Researcher: The target is a CHY zinc finger protein from Fructobacillus, with this sequence: MSCVTMNKRFFGAKQVAMVGLDIGITGTCAHYHSDVDIAGLRCSRCEEYFACYQCHDALEDHHFVPMAKNSAEPAVLCGRCGQELTYQEYKTGACLNCLAPFNPRCEIHEDRYFC

The starting minibinder is: SAQRRAIGQLIRNLLRDINNADARGADRHSREFLRVLGGDIKFKRAAIRIVKRLLKIARESANSRDGRRIVRLIEDFIRELERLLRELEAAN

A model of the two together, with the target as the first chain:
Amino acid sequence: MSCVTMNKRFFGAKQVAMVGLDIGITGTCAHYHSDVDIAGLRCSRCEEYFACYQCHDALEDHHFVPMAKNSAEPAVLCGRCGQELTYQEYKTGACLNCLAPFNPRCEIHEDRYFC
Amino acid sequence: SAQRRAIGQLIRNLLRDINNADARGADRHSREFLRVLGGDIKFKRAAIRIVKRLLKIARESANSRDGRRIVRLIEDFIRELERLLRELEAAN
């Protein structure tokens, strides 16, 4: 393995970036790497997508700042196809472009990502 | 694929119908959703999972007669999807 850690990876035709530790081709990271751990979450302060809040807090000098649930701004990045989704679209449980399912256990951490 | 994109757009349309309490839109879009799914078992399974999440959203936002009608439409849609999936699984 190269000494260069994969801390940033680009997704989809628009090449939308996801930041994290050891970012896989579907948006997995060092902390979450199942087949359904494909969602990047947008920190509202950084205005960037991170693979998880632990990746964000490891790389930034502040704690993850959640996105408002009623925001019309994109809040989630699909790691399979690069589609950006609002919270309400993400809440349907799948990417609305490629239909890949998101991890249903993300509900446990929802308050860390959305307000 | 064209089918997958159509499904995604119909989910967006249903979500909009729920948010706007547009019962006629929800009726039209759920019927078209069923037609677009065709006989594909994988799409039907995915659709059931997603539409059950839409039902939860609709129930949380049902504040009007039309909102409550949308809940009933989605409940009926899920029952029809589950019936069709059972028929396909029994045939295989």

Modeller: All the structures and binding outcomes here are computed predictions, not experimental observations.

Researcher: What does Ile50→Val do in the binder's helix 3?

Modeller: It is predicted to be harmful. Ile50 rests against the target's Ala94, and with valine the binder cannot be placed with confidence. Valine is one carbon shorter, so it may fall short of alanine's small side chain.

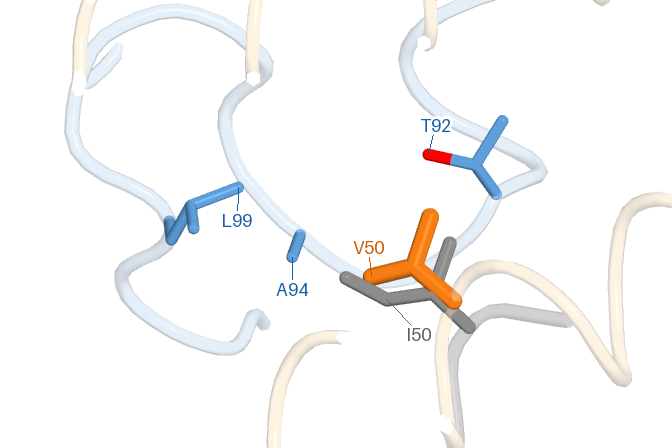
Ile50→Val, with the old side chain in gray, the new one in orange, and target Thr92, Ala94 and Leu99 in blue. Here and below, any dashes link polar atoms that lie close in one sampled model; the text counts only contacts that most of the models share.

Researcher: And Leu15→Asn, in helix 1?

Modeller: That is a large predicted loss. Leu15 lies against target Gln88, while the asparagine candidate has no reliable bound arrangement. A small polar amide probably cannot replace leucine's nonpolar packing.

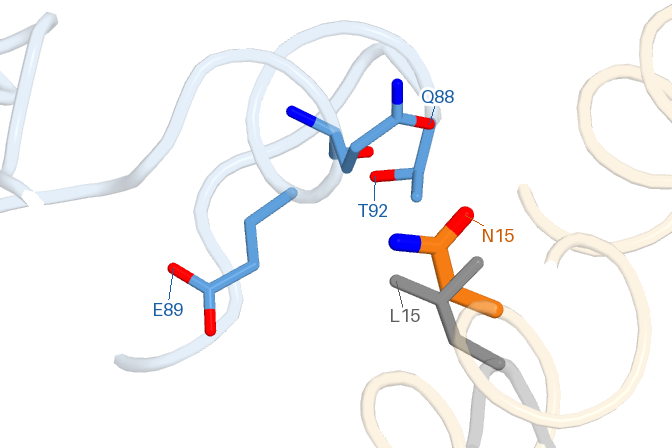
Leu15→Asn beside target Gln88, Glu89 and Thr92.

Researcher: What about Ile50→Lys?

Modeller: It is predicted to be very damaging. Isoleucine's contact with target Ala94 gives way to an uncertain complex. Taken with the valine result, this suggests that the site needs a side chain both nonpolar and large enough.

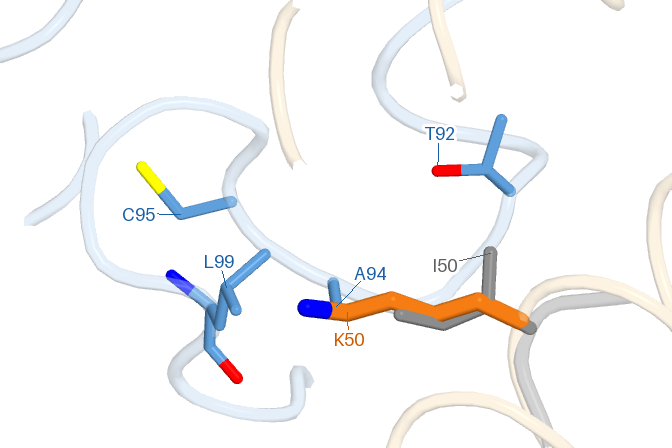
Ile50→Lys, laid onto the parent's pose, with target Thr92, Ala94, Cys95 and Leu99.

Researcher: How does Gly8→Tyr fare in helix 1?

Modeller: This candidate is predicted to bind far more weakly. Gly8 only grazes target Leu96, and no dependable binding geometry emerges with tyrosine. Having no side chain may let the helix approach closely, where a bulky ring would obstruct it.

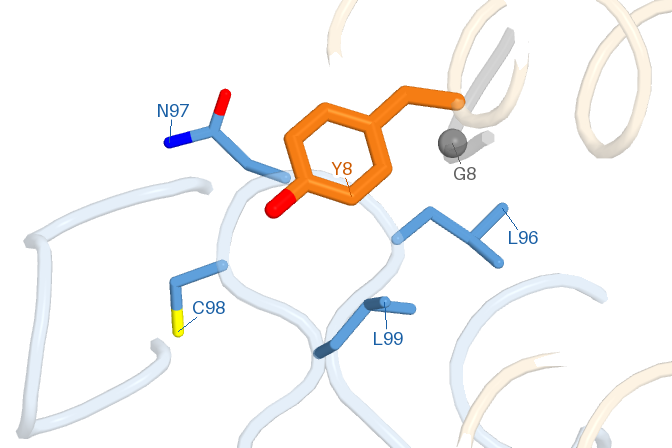
Gly8→Tyr near target Leu96, Asn97, Cys98 and Leu99.

Researcher: What follows from Arg53→Lys in helix 3?

Modeller: It is predicted to be tolerated, with no gain, so the parent keeps arginine. Both residues touch target Thr92 and form a salt bridge with Glu107. Lysine lacks arginine's hydrogen bond to the target's Lys91 backbone, which suggests that bond contributes little.

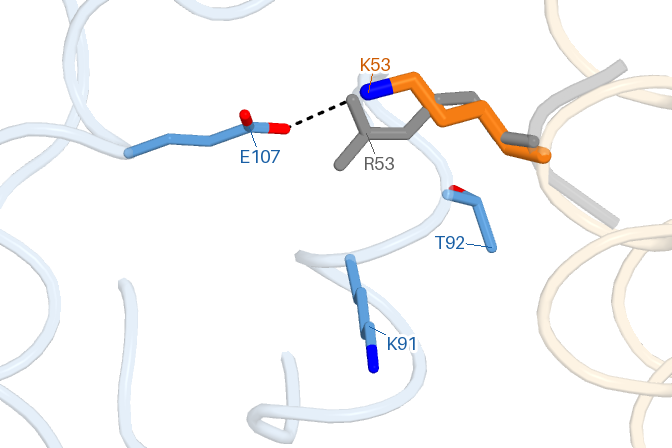
Arg53→Lys with target Lys91, Thr92 and Glu107.

Researcher: And Leu15→Gln?

Modeller: It is predicted to be very harmful. Leucine sits against target Gln88, but the binder's placement with glutamine is doubtful. Glutamine reaches farther than asparagine, so polarity seems a likelier problem than length.

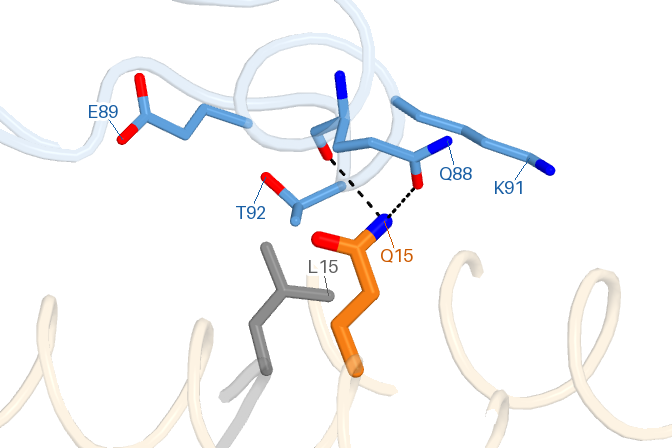
Leu15→Gln among target Gln88, Glu89, Lys91 and Thr92.

Researcher: What does Glu60→Val do in helix 3?

Modeller: It brings a predicted loss. Glu60 forms a salt bridge with target Lys91, which uncharged valine cannot make. That may be the cost, though the new complex is too uncertain to inspect.

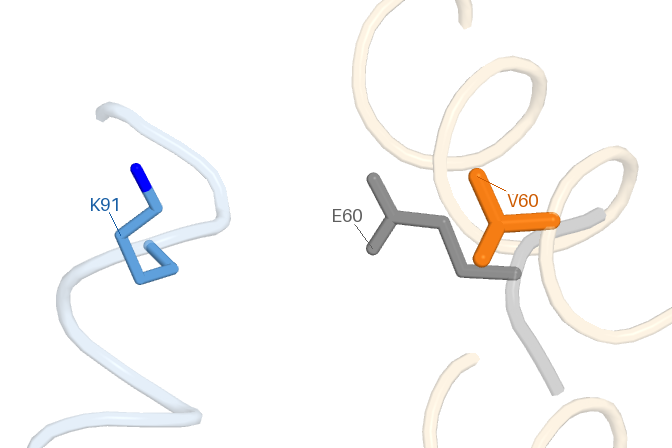
Glu60→Val and target Lys91.

Researcher: How about Arg4→Lys, early in helix 1?

Modeller: That is predicted to be helpful, and the candidate becomes the parent. Arginine touches Cys98 and Leu99 in a target loop, whereas lysine touches only Leu99. Its slimmer tip may fit the loop more easily, but the contacts alone don't explain the gain.

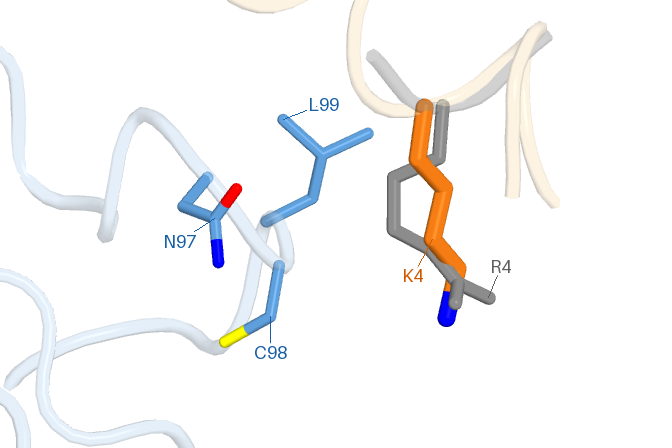
Arg4→Lys beside target Asn97, Cys98 and Leu99.

Researcher: And Ile57→Glu, in helix 3?

Modeller: It is predicted to be damaging. Isoleucine leans on target Lys91, while glutamate forms a salt bridge with it and a hydrogen bond to target Gln88. These polar contacts may not repay the loss of nonpolar packing and the cost of stripping water from a charge.

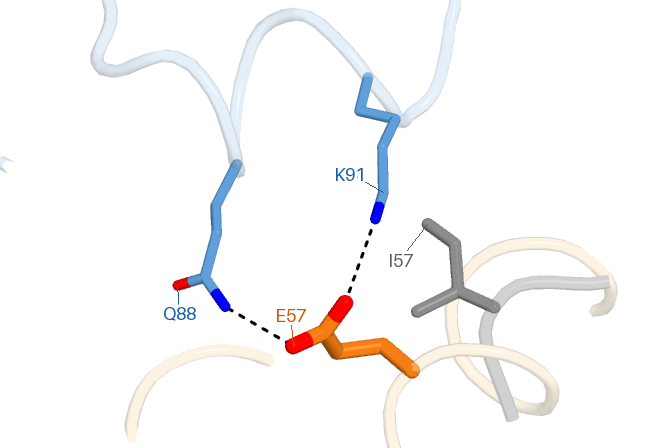
Ile57→Glu with target Gln88 and Lys91.

Researcher: What happens with Arg53→Asn?

Modeller: It gives a predicted gain and is carried forward. Asparagine gives up arginine's links to target Glu107 and the Lys91 backbone, but stays against Thr92 and hydrogen-bonds to that residue's backbone. A short amide may suit this spot better than long, flexible arginine or lysine.

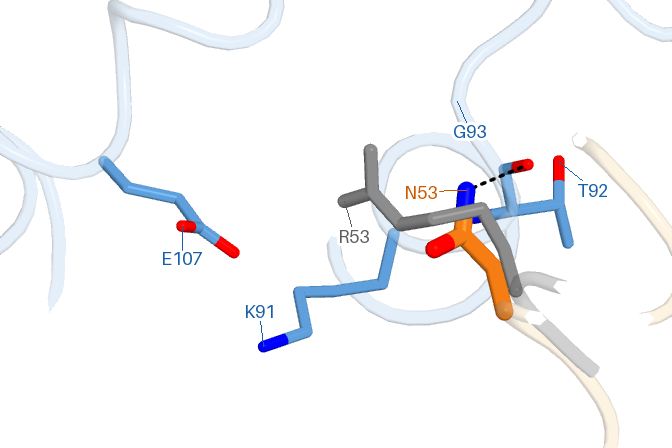
Arg53→Asn near target Lys91, Thr92, Gly93 and Glu107.

Researcher: What about Phe43→Leu in helix 3?

Modeller: This candidate is predicted to bind more tightly and becomes the parent. Phe43 touches target Leu99 in the starting design but has no stable target contact by this stage. Leucine brushes Leu99, and the salt bridge from binder Glu60 to target Lys91, absent just before this change, returns. Removing the ring may let the helix settle better.

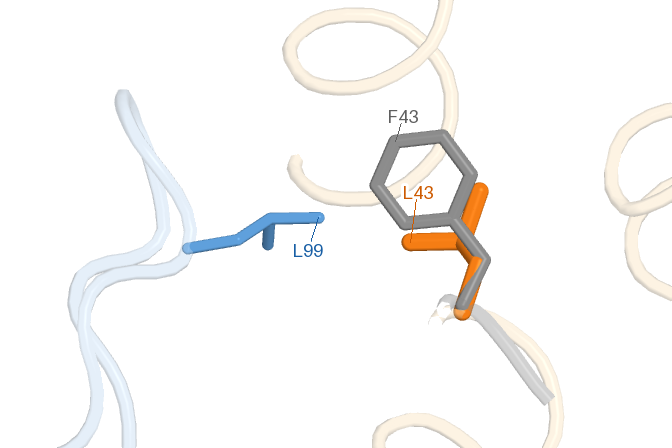
Phe43→Leu and target Leu99.

Researcher: How does Leu15→Asp compare?

Modeller: The predicted loss is large. In this parent Leu15 contacts target Gln88 and Glu89, and aspartate yields no convincing complex. Like both amides, it removes nonpolar surface, and its charge may also repel Glu89.

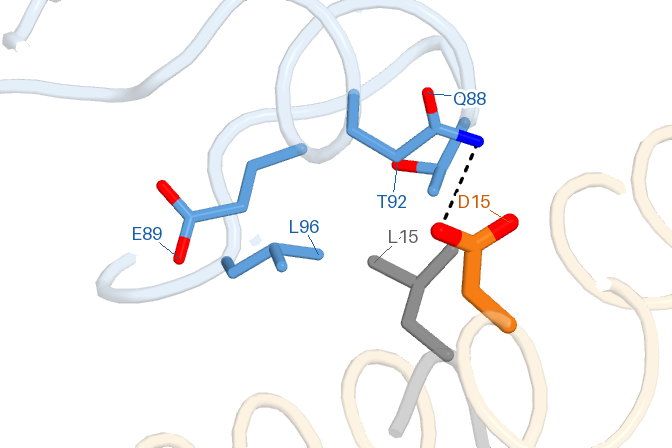
Leu15→Asp with target Gln88, Glu89, Thr92 and Leu96.

Researcher: And Leu43→Glu?

Modeller: It is predicted to be harmless but no better, so leucine stays. The light touch on target Leu99 disappears, as does binder Glu60's salt bridge to target Lys91. Leucine's advantage over phenylalanine therefore probably depends on neither contact.

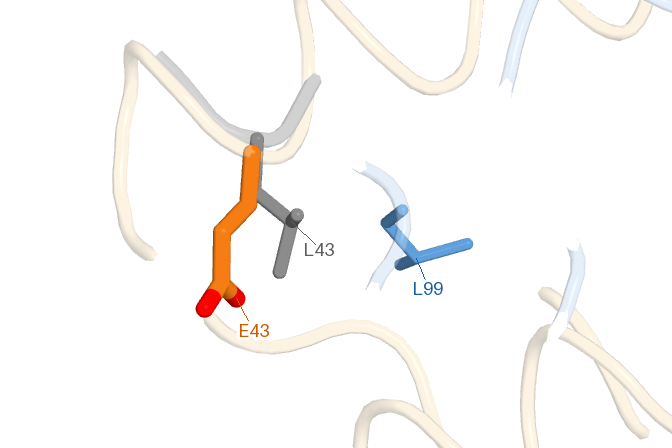
Leu43→Glu shown with target Leu99.

Researcher: What does Lys4→Gly do?

Modeller: The candidate is predicted to bind more weakly. Lysine lies along target Leu99, which glycine hardly reaches, and binder Glu60 loses its pairing with target Lys91. Lysine's hydrocarbon stretch probably supplies useful packing, and glycine may also loosen the helix.

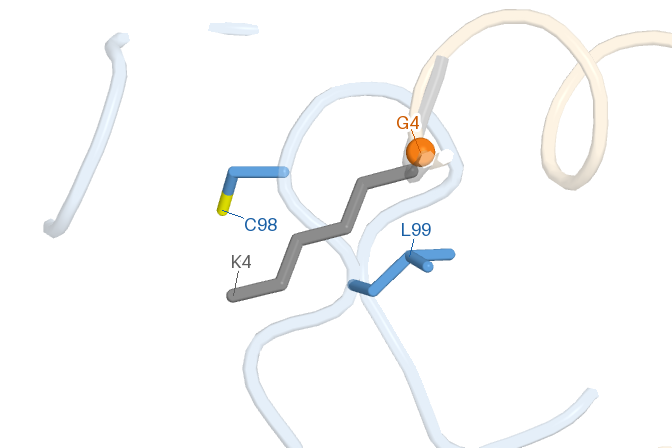
Lys4→Gly near target Cys98 and Leu99.

Researcher: What about Ile11→Leu, in helix 1?

Modeller: It is predicted to be severely damaging. Isoleucine contacts both Thr92 and Leu96 on the target, while leucine keeps only Leu96. The two side chains are equal in size, so the position of the branch appears to decide the fit.

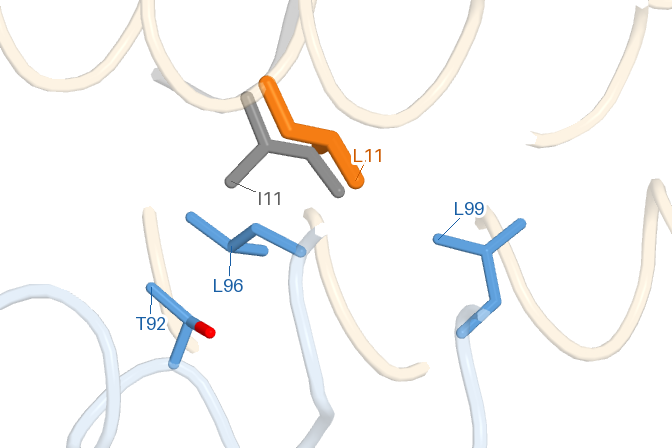
Ile11→Leu among target Thr92, Leu96 and Leu99.

Researcher: And the reversal Lys4→Arg?

Modeller: That is a predicted loss, in agreement with the earlier comparison. Both residues rest on target Leu99, so the local contacts don't explain it. Binder Glu60's salt bridge to target Lys91 is lost, but Leu43→Glu loses that too without a penalty.

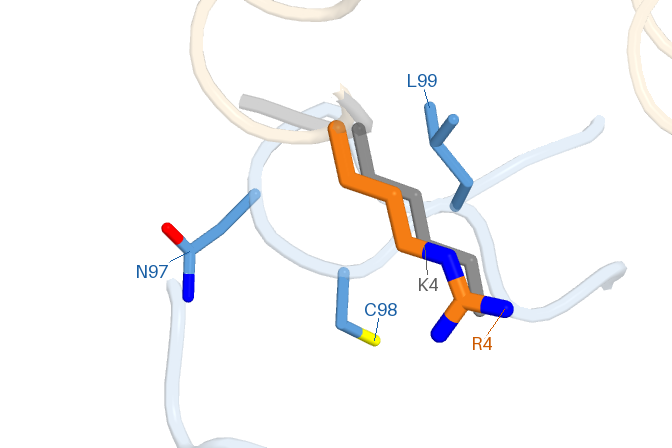
Lys4→Arg beside target Asn97, Cys98 and Leu99.

Researcher: How does Asn19→Tyr fare in helix 1?

Modeller: Predicted binding is essentially unchanged, and the parent keeps asparagine. Asn19 just skims target Gln88, whereas tyrosine presses against it. The added contact apparently brings no net benefit.

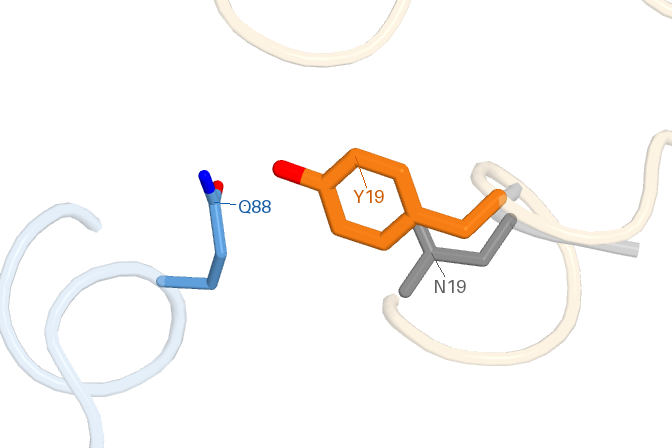
Asn19→Tyr and target Gln88.

Researcher: What happens with Leu54→Val in helix 3?

Modeller: It is predicted to be advantageous and is kept. Either residue only brushes target Thr92, but contacts shift elsewhere. Binder Arg12 gains a hydrogen bond to the target's Leu96 backbone, and binder Ile57 now meets target Gln88. Meanwhile, binder Ile11 leaves target Thr92, and binder Glu60 loses its bridge to target Lys91. The smaller side chain may let the helices seat themselves differently.

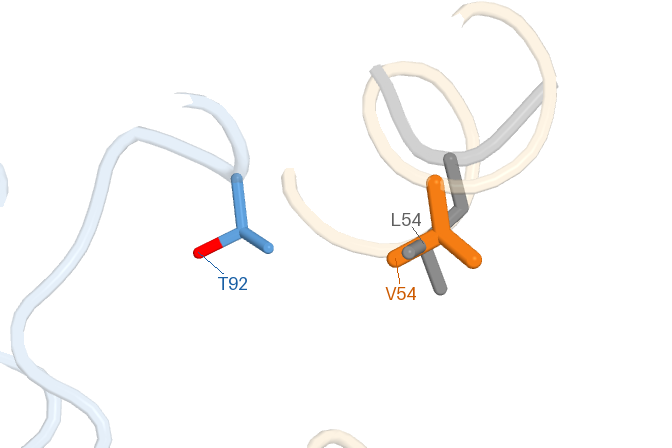
Leu54→Val beside target Thr92.

Researcher: Which candidate is best overall?

Modeller: The one combining Arg4→Lys, Phe43→Leu, Arg53→Asn and Leu54→Val. It is predicted to bind far more tightly than the starting design, and its interface is modelled with confidence. Its sequence is: SAQKRAIGQLIRNLLRDINNADARGADRHSREFLRVLGGDIKLKRAAIRIVKNVLKIARESANSRDGRRIVRLIEDFIRELERLLRELEAAN

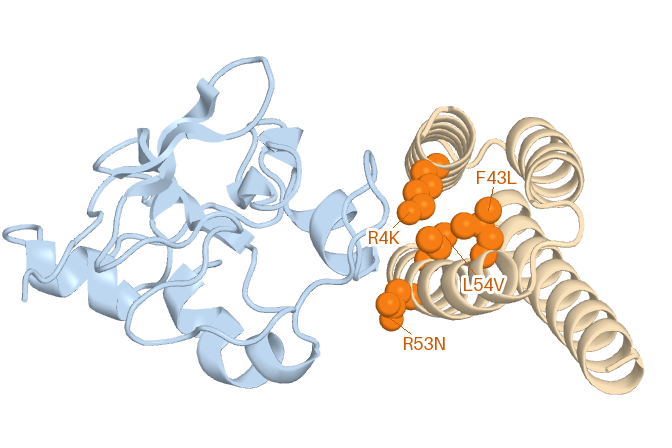
The whole final complex, with the target in pale blue, the binder in pale orange, and side chains that differ from the start as orange spheres.

Researcher: So what does this target want from a binder?

Modeller: The predictions favor close, largely nonpolar packing against the target's helical stretch from Gln88 to Thr92 and the loop that follows.

On binder helix 1, they favor isoleucine at 11 against target Leu96, leucine at 15 against target Gln88, Glu89 and Thr92, and lysine at 4 against target Leu99. Binder Arg12 pairs with target Glu89 and bonds to the Leu96 backbone, while binder Arg5 and Ile7 touch target Asn97 and Leu99 respectively, though no candidate varies these positions. Binder Asn19 ends up hydrogen-bonded to target Gln88.

On helix 3, they favor isoleucine at 50 against target Ala94, isoleucine at 57 against target Gln88 and Lys91, and a short amide at 53 for the target's Thr92 backbone. Valine is preferred to leucine at 54, and leucine or glutamate to phenylalanine at 43. Glutamate is preferred to valine at 60, although its salt bridge is absent from the best candidate.

The predictions argue against polar residues at binder position 15, a bulky ring at 8, leucine at 11, valine or lysine at 50, and glycine or arginine at 4. They also disfavor trading the nonpolar packing at 57 for a salt bridge.